# Nanobody mutations against a Synergistota metallopeptidase

The target is a metallopeptidase family protein from Synergistota.

Target sequence: MNINKFRETANNIMEGLPEELFKQLNGGIIVLDEKKEDGECLVMGEYVEDPFLGKTILLYYGSFVEDLEDASFKEWAEEIEDTIIHELRHHIESLAGVDYLSDEEKLEP

Starting nanobody, numbered sequentially along the chain: DVQLVESGGGLVQPGGSLRLSCAASESPFKNSFVAWYRQGPGEQRELVAVIIEESGKNYADSVKGRFTISRDNAKNMVYLLMSNLRPEDTAVYYCNRRVRAPWGQGTQVTVSS

Folding the sequences together gives this model.
């Protein structure tokens, strides 16, 4: 899947979810061309709270390319959706103020 | 898009409880999003509760403290436990993964004395 199709697919997934979940996600979903690694693990996406960028979900297109390569459109779309949903969980938990594990999440990349 | 099947609705008195069930025809709920909606007579469908993965939960203000969403991945089920029901909770309840997916028939909840 090329990056333009990836962006289109990510946007379609986002539009298929309730608008309420994106409340206060003022940085939106940003697709980065790069790959990201943490040790031997690929980082597919990241939820960030930044004083300047705001609350943002990052998707690392390069990580998807390395992980999925020649996978089907369906497999790509499923992985994109799973990544968006996973990062959206962090956003929802942050909004609810349920943060008793936050020190570990904020200290770990 | 996957259609989910709702069950567990019924007639209940004010202050009563019901547990709604949401089943997926396809496996599994892993890393899944599921939401409960409701639609009262002549009203628009509204979001009631969401569960994202195991622990990402959020509720509409009108149901906070009374409703609890949960999942059982072994049974491929999502539940909505409704407590202290009020007449204004009367609606058809739907579960869905995406707002663009086909909606099921829903399950009727009627709260009346």
């Amino acid at each position: 899947m090329n990056i333009n199709k990836f962006r289109e697919t990510a946007n379609n997934i986002m539009e298929g979810l309730p608008e309420e979940l994106f409340k206060q996600l003022n940085g939106g979903i940003i697709v980065l061309d790069e790959k990201k690694e943490d040790g031997e693990c690929l980082v597919m996406g990241e939820y960030v709270e930044d004083p300047f960028l705001g609350k943002t979900i990052l998707l690392y297109y390069g990580s998807f390319v390395e992980d999925l390569e020649d996978a089907s459109f369906k497999e790509w779309a499923e992985e994109i959706e799973d990544t968006i949903i996973h990062e959206l969980r962090h956003h929802i938990e942050s909004l609810a103020g349920v943060d008793y594990l936050s020190d570990e999440e904020k200290l770990e990349p | 898009d996957v259609q989910l099947v709702e069950s567990g609705g019924g007639l209940v008195q004010p202050g009563g409880s019901l547990r709604l069930s949401c089943a997926a025809s396809e496996s599994p709920f892993k890393n899944s999003f599921v939401a409960w909606y409701r639609q009262g007579p002549g009203e628009q469908r509204e979001l009631v509760a969401v569960i994202i993965e195991e622990s990402g939960k959020n509720y509409a203000d009108s149901v906070k403290g009374r409703f609890t969403i949960s999942r059982d991945n072994a049974k491929n089920m999502v539940y909505l436990l409704m407590s202290n029901l009020r007449p204004e909770d009367t609606a058809v309840y739907y579960c869905n993964r995406r707002v663009r997916a086909p909606w099921g028939q829903g399950t009727q909840v009627t709260v009346s004395s």

Every structure and effect described here comes from computer prediction, not from measurement.

## The nanobody's CDR loops

What does K30->R do in CDR1?

Result: The predicted effect is neutral. Neither lysine nor arginine holds a steady contact with the target here, so the starting design remains the parent, the design each mutant is built on and compared with.

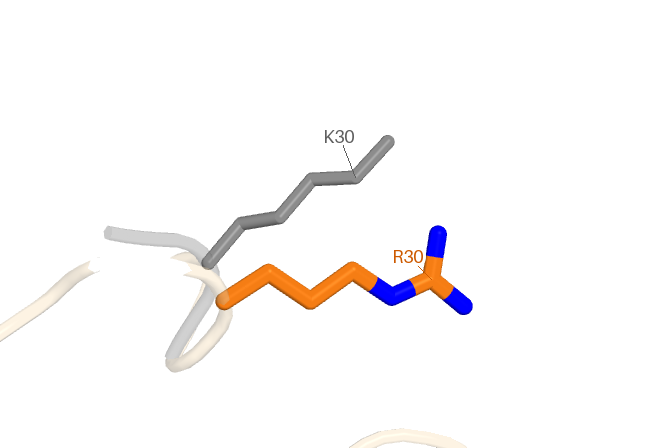
K30->R, with no target residue near enough to draw; close-ups show old side chains in gray, new ones in orange and target residues in blue. Only one of the repeated predictions is pictured each time, with dashes for its possible hydrogen bonds; some don't hold up in repeat predictions, and the text doesn't count them.

How about S55->H in CDR2 together with R97->E in CDR3?

Result: This mutant is predicted to bind worse. In the parent, S55 hydrogen-bonds to target E93, while R97 only grazes target L17. The mutant cannot be placed reliably on the target, so its contacts are unknown and either mutation could be responsible.

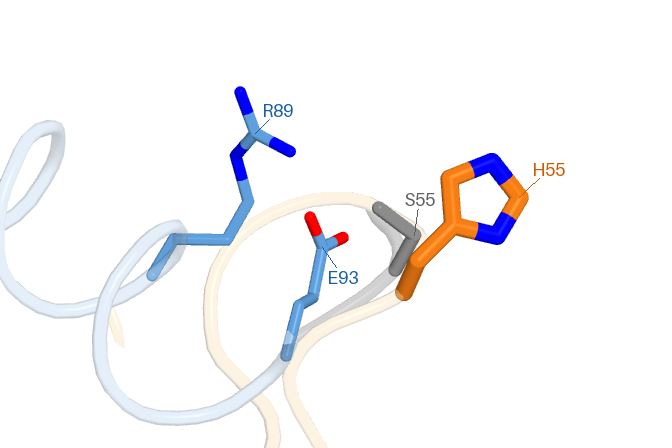
S55->H beside target R89 and E93.

What if CDR2 takes both I52->K and E53->Q?

Result: The pair is computed to be strongly unfavorable. The parent's I52 rests against target I85, L88 and R89, and its E53 forms a hydrogen bond to H86 and a salt bridge to R89. The mutant's position is uncertain, but putting a charge on a hydrophobic patch and removing the charge opposite R89 could both be costly.

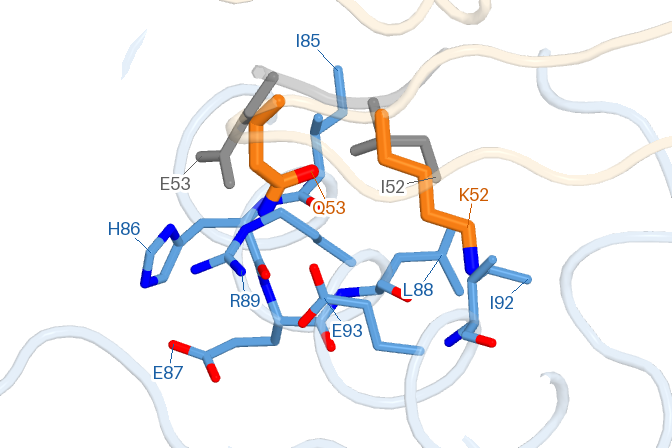
I52->K and E53->Q overlaid on the parent's pose, near target I85, H86, L88 and R89.

What happens with R98->N in CDR3?

Result: The predicted effect is negative. Neutral asparagine cannot reproduce the salt bridge from R98 to target E81. That may matter in this parent, though no dependable pose is available to check it.

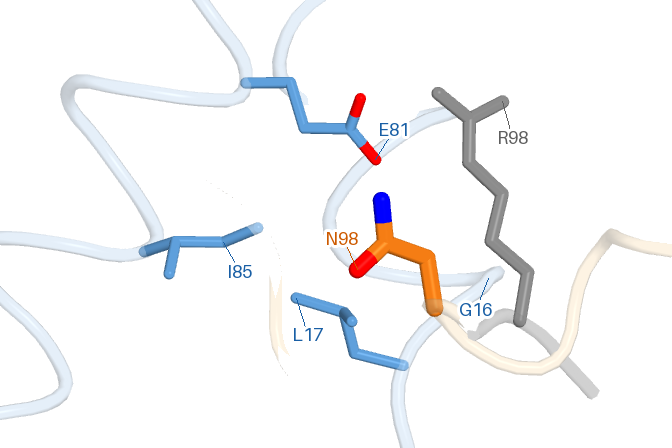
R98->N overlaid on the parent's pose, near target G16, L17, E81 and I85.

How does CDR1 fare with K30->R, N31->T and F33->L combined?

Result: The mutant is predicted to bind better and becomes the parent. F33 lay against target L17, P18, L21 and I85, whereas the smaller L33 keeps just P18 and I85. Neither R30 nor T31 makes a steady contact, and the nanobody's N58 now reaches target L21. Leucine may fit this hydrophobic surface more easily, but its effect cannot be separated from those of the accompanying mutations.

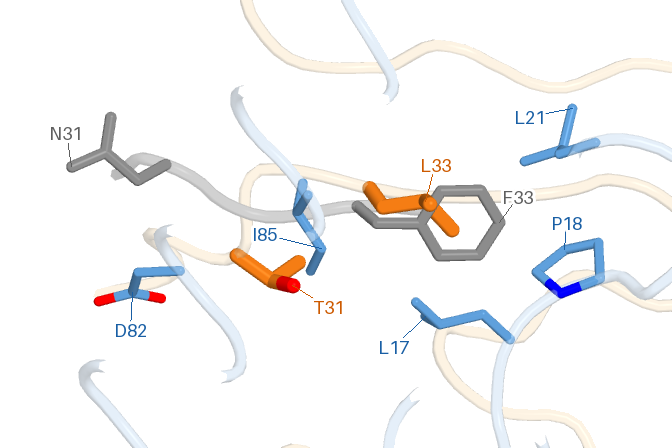
F33->L and N31->T with target L17, P18, L21, D82 and I85.

## CDR2 and the target helix around R89

What comes of combining S32->K in CDR1, S55->R in CDR2 and R98->K in CDR3?

Result: Binding is predicted to be worse. K98 preserves the salt bridge to target E81, and K32 only skims D82 and I85. R55 gives up serine's hydrogen bond to target E93 for glancing contacts, while the nanobody's L47 and N58 slip off target P18 and L21, respectively. The lost hydrogen bond is a plausible cause, though not an isolated one.

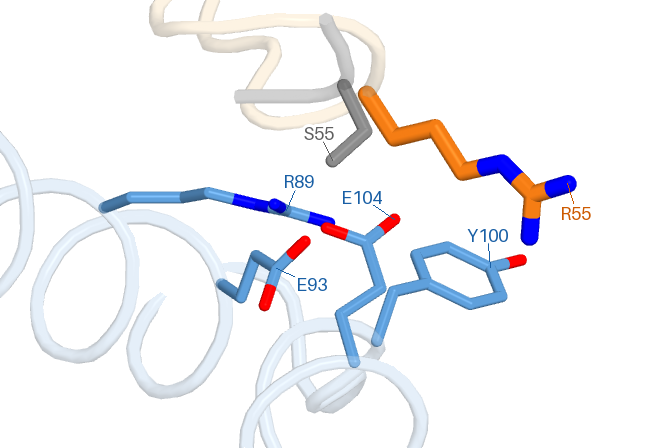
S55->R with target R89, E93, Y100 and E104.

What does adding a methyl group through G56->A do?

Result: It is computed to be unfavorable. G56 sits lightly by target R89, I92 and E93. Alanine presses against R89, but the S55 hydrogen bond disappears, as do the contacts of I52 with target L88 and N58 with target L21. Even a methyl group seems enough to shift the loop.

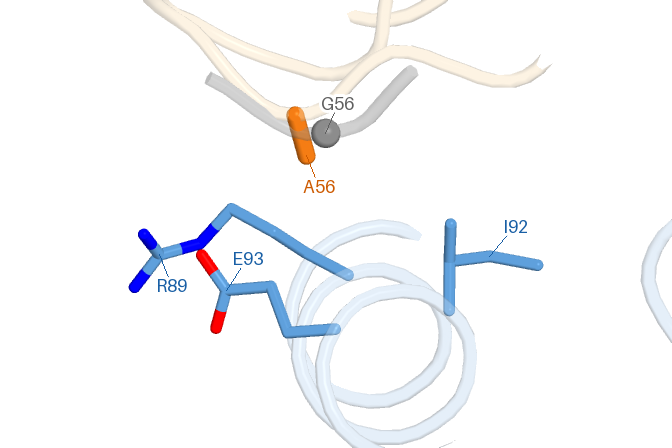
G56->A next to target R89, I92 and E93.

And S55->Y on its own?

Result: The predicted effect is negative. Tyrosine only brushes target R89 and E93, and N58 again leaves target L21. Both serine and tyrosine carry a hydroxyl, but the ring probably holds it too far out to bond with E93.

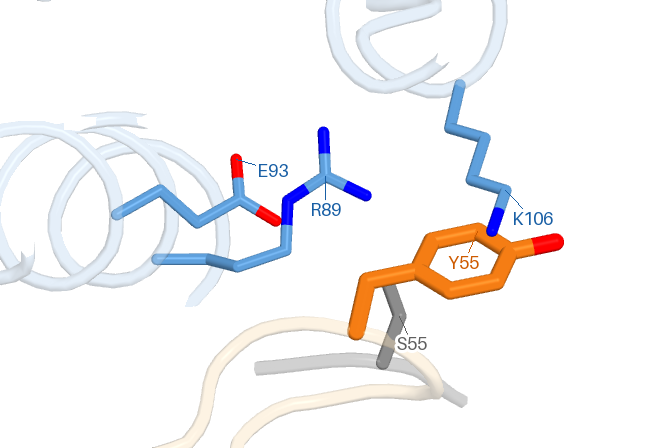
S55->Y near target R89, E93 and K106.

What if E53->G removes that side chain altogether?

Result: This mutant is predicted to bind far worse. Glycine makes no lasting contact, giving up the hydrogen bond to target H86, the salt bridge to R89 and the packing against both. N58 also loses target L21. Since this mutation comes alone, it is good evidence that the glutamate anchors the interface.

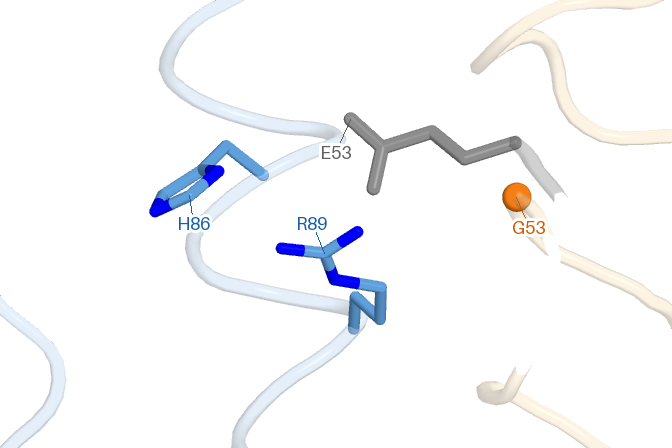
E53->G opposite target H86 and R89.

## CDR3 and the target around G16

How does V99->I compare with the parent?

Result: Predicted binding is about the same. Both residues lie against target G16 and make a backbone-to-backbone hydrogen bond with it. Isoleucine also reaches L17 and P18, but the extra contact brings no clear gain, and the parent keeps valine.

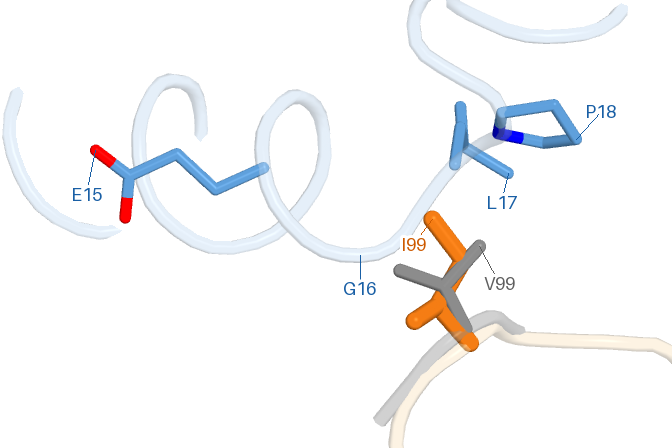
V99->I alongside target E15, G16, L17 and P18.

What about R98->P, one position earlier?

Result: The predicted effect is strongly negative. Proline trades the salt bridge to target E81 for packing against L17 and P18. Its neighbors suffer too: V99 loses its backbone bond to target G16, and R100 its salt bridge to E15. The rigid ring probably reshapes CDR3, at a cost that new hydrophobic contacts do not cover.

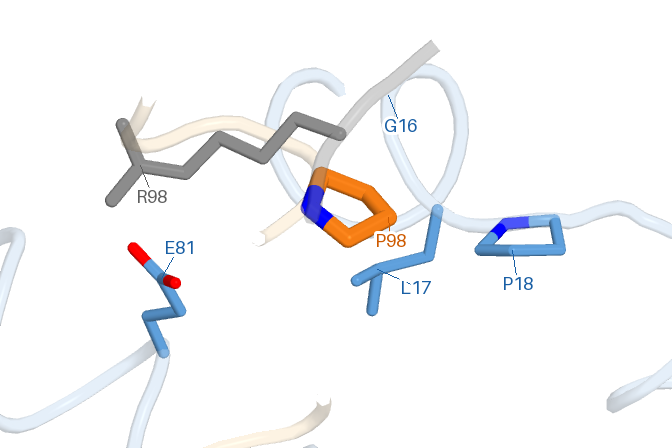
R98->P with target G16, L17, P18 and E81.

What happens when V99->I is paired with S32->R in CDR1?

Result: The pair is computed to be neutral and is not kept. S32 only grazed target I85, whereas R32 forms a salt bridge to D82. I99 retains the backbone bond to target G16 and adds contact with L17. Elsewhere, I52 gains target L21 and L33 loses P18. The contacts do not explain why the new salt bridge yields no net benefit.

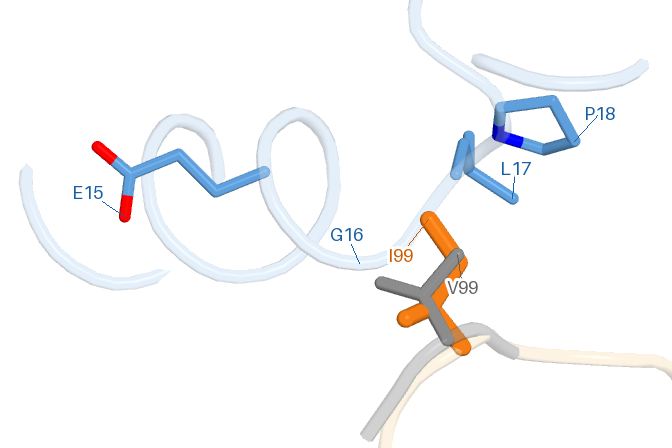
V99->I near target E15, G16, L17 and P18.

## Side chains along CDR2 and CDR3

What does N58->L do in CDR2?

Result: The mutant is predicted to bind better and takes over as the parent. Asparagine touched target L21 and I92, while leucine settles against E20 and L21. I52 also picks up target L21, although L33 lets go of P18. A nonpolar side chain probably suits the surroundings of L21 better than an amide, which is costly to strip of water.

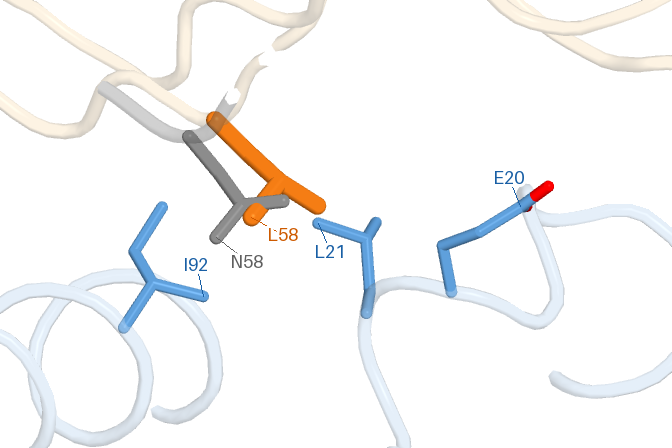
N58->L with target E20, L21 and I92.

How do R98->N and R100->K behave together in CDR3?

Result: The predicted effect is positive, and both mutations are carried forward. N98 abandons the salt bridge to target E81 and rests on G16. K100 keeps arginine's salt bridge to target E15 and its packing on E15 and G16, and adds a hydrogen bond to the backbone of N12. R98->N alone was unfavorable in the starting design, so its effect may depend on K100 or on the mutations adopted since.

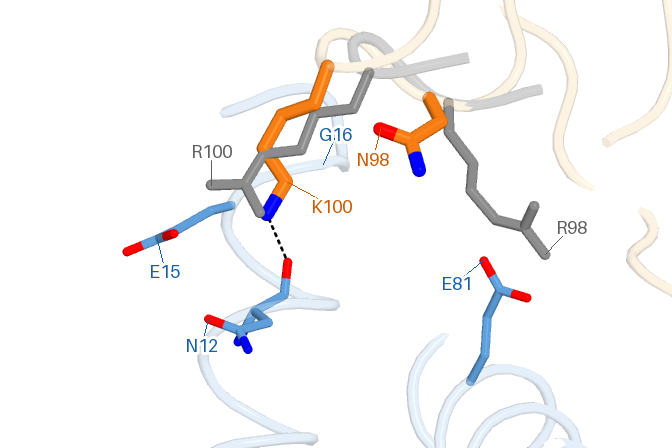
R98->N and R100->K with target N12, E15, G16 and E81.

What does G56->A do in this parent?

Result: It is again computed to be unfavorable. Alanine packs against target R89 and E93, which glycine only skimmed, but S55 loses its hydrogen bond to E93. Seeing that loss in different parents suggests the loop needs glycine's small size or flexibility to position the serine.

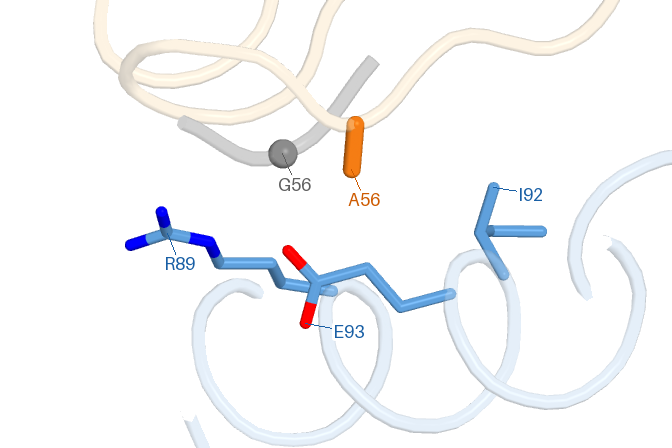
G56->A beside target R89, I92 and E93.

And G56->A together with V99->T?

Result: This mutant is predicted to bind worse, so the parent stays. T99 keeps valine's backbone bond to target G16 and adds a further hydrogen bond to that residue's backbone, while N98 bonds to target E81. In CDR2, A56 makes only light contact, S55 loses target E93, and I52 comes away from I85 and L88. G56->A is unfavorable alone, so threonine's own effect remains unclear.

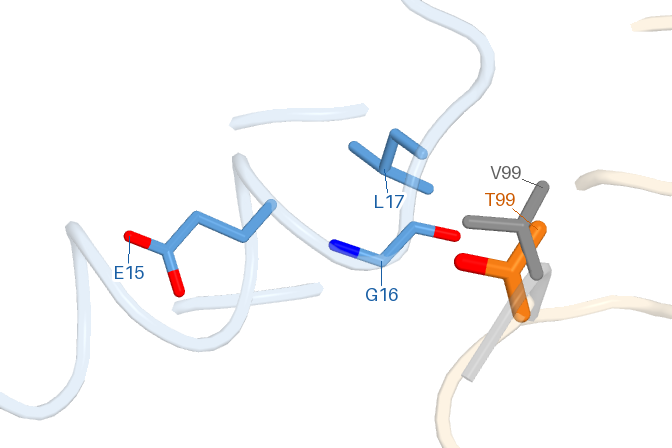
V99->T beside target E15, G16 and L17.

## The interface as a whole

The best design carries K30->R, N31->T, F33->L, N58->L, R98->N and R100->K. It is predicted to bind far better than the starting nanobody, and its interface is modelled with confidence.

Final sequence: DVQLVESGGGLVQPGGSLRLSCAASESPFRTSLVAWYRQGPGEQRELVAVIIEESGKLYADSVKGRFTISRDNAKNMVYLLMSNLRPEDTAVYYCNRNVKAPWGQGTQVTVSS

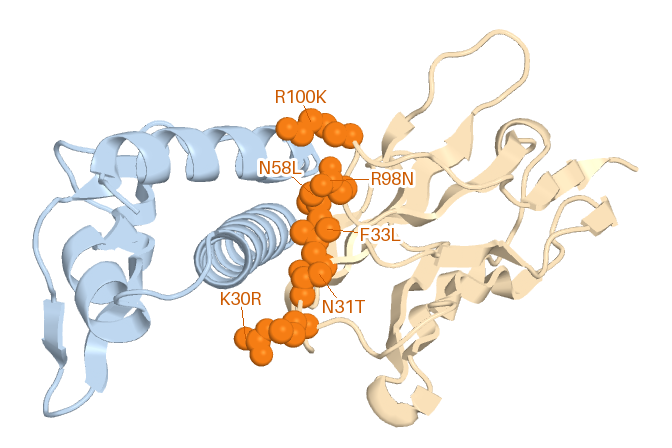
The final complex, with the target in pale blue, the nanobody in pale orange and side chains that differ from the start as orange spheres.

The predictions favor a hydrophobic center. The nanobody's L33, L47, V50, I52 and L58 together cover target P18, L21, I85, L88 and I92, with leucine preferred to asparagine at position 58.

Around that center, they favor well-placed polar groups. CDR2 needs an acidic side chain at position 53 for target H86 and R89, a short hydroxyl at 55 for E93, and glycine at 56. In CDR3, valine or isoleucine at 99 supports the backbone bond to target G16, and a positive charge at 100 meets E15, with lysine also reaching N12. R30 pairs with target D82 in the final model, although K30->R alone was neutral. The salt bridge from position 98 to target E81 is dispensable in the final combination.

The predictions argue against removing E53, enlarging positions 55 or 56, and placing proline at 98. Extra contacts are not worth pursuing when they displace the bonds that hold CDR2 and CDR3 on the target.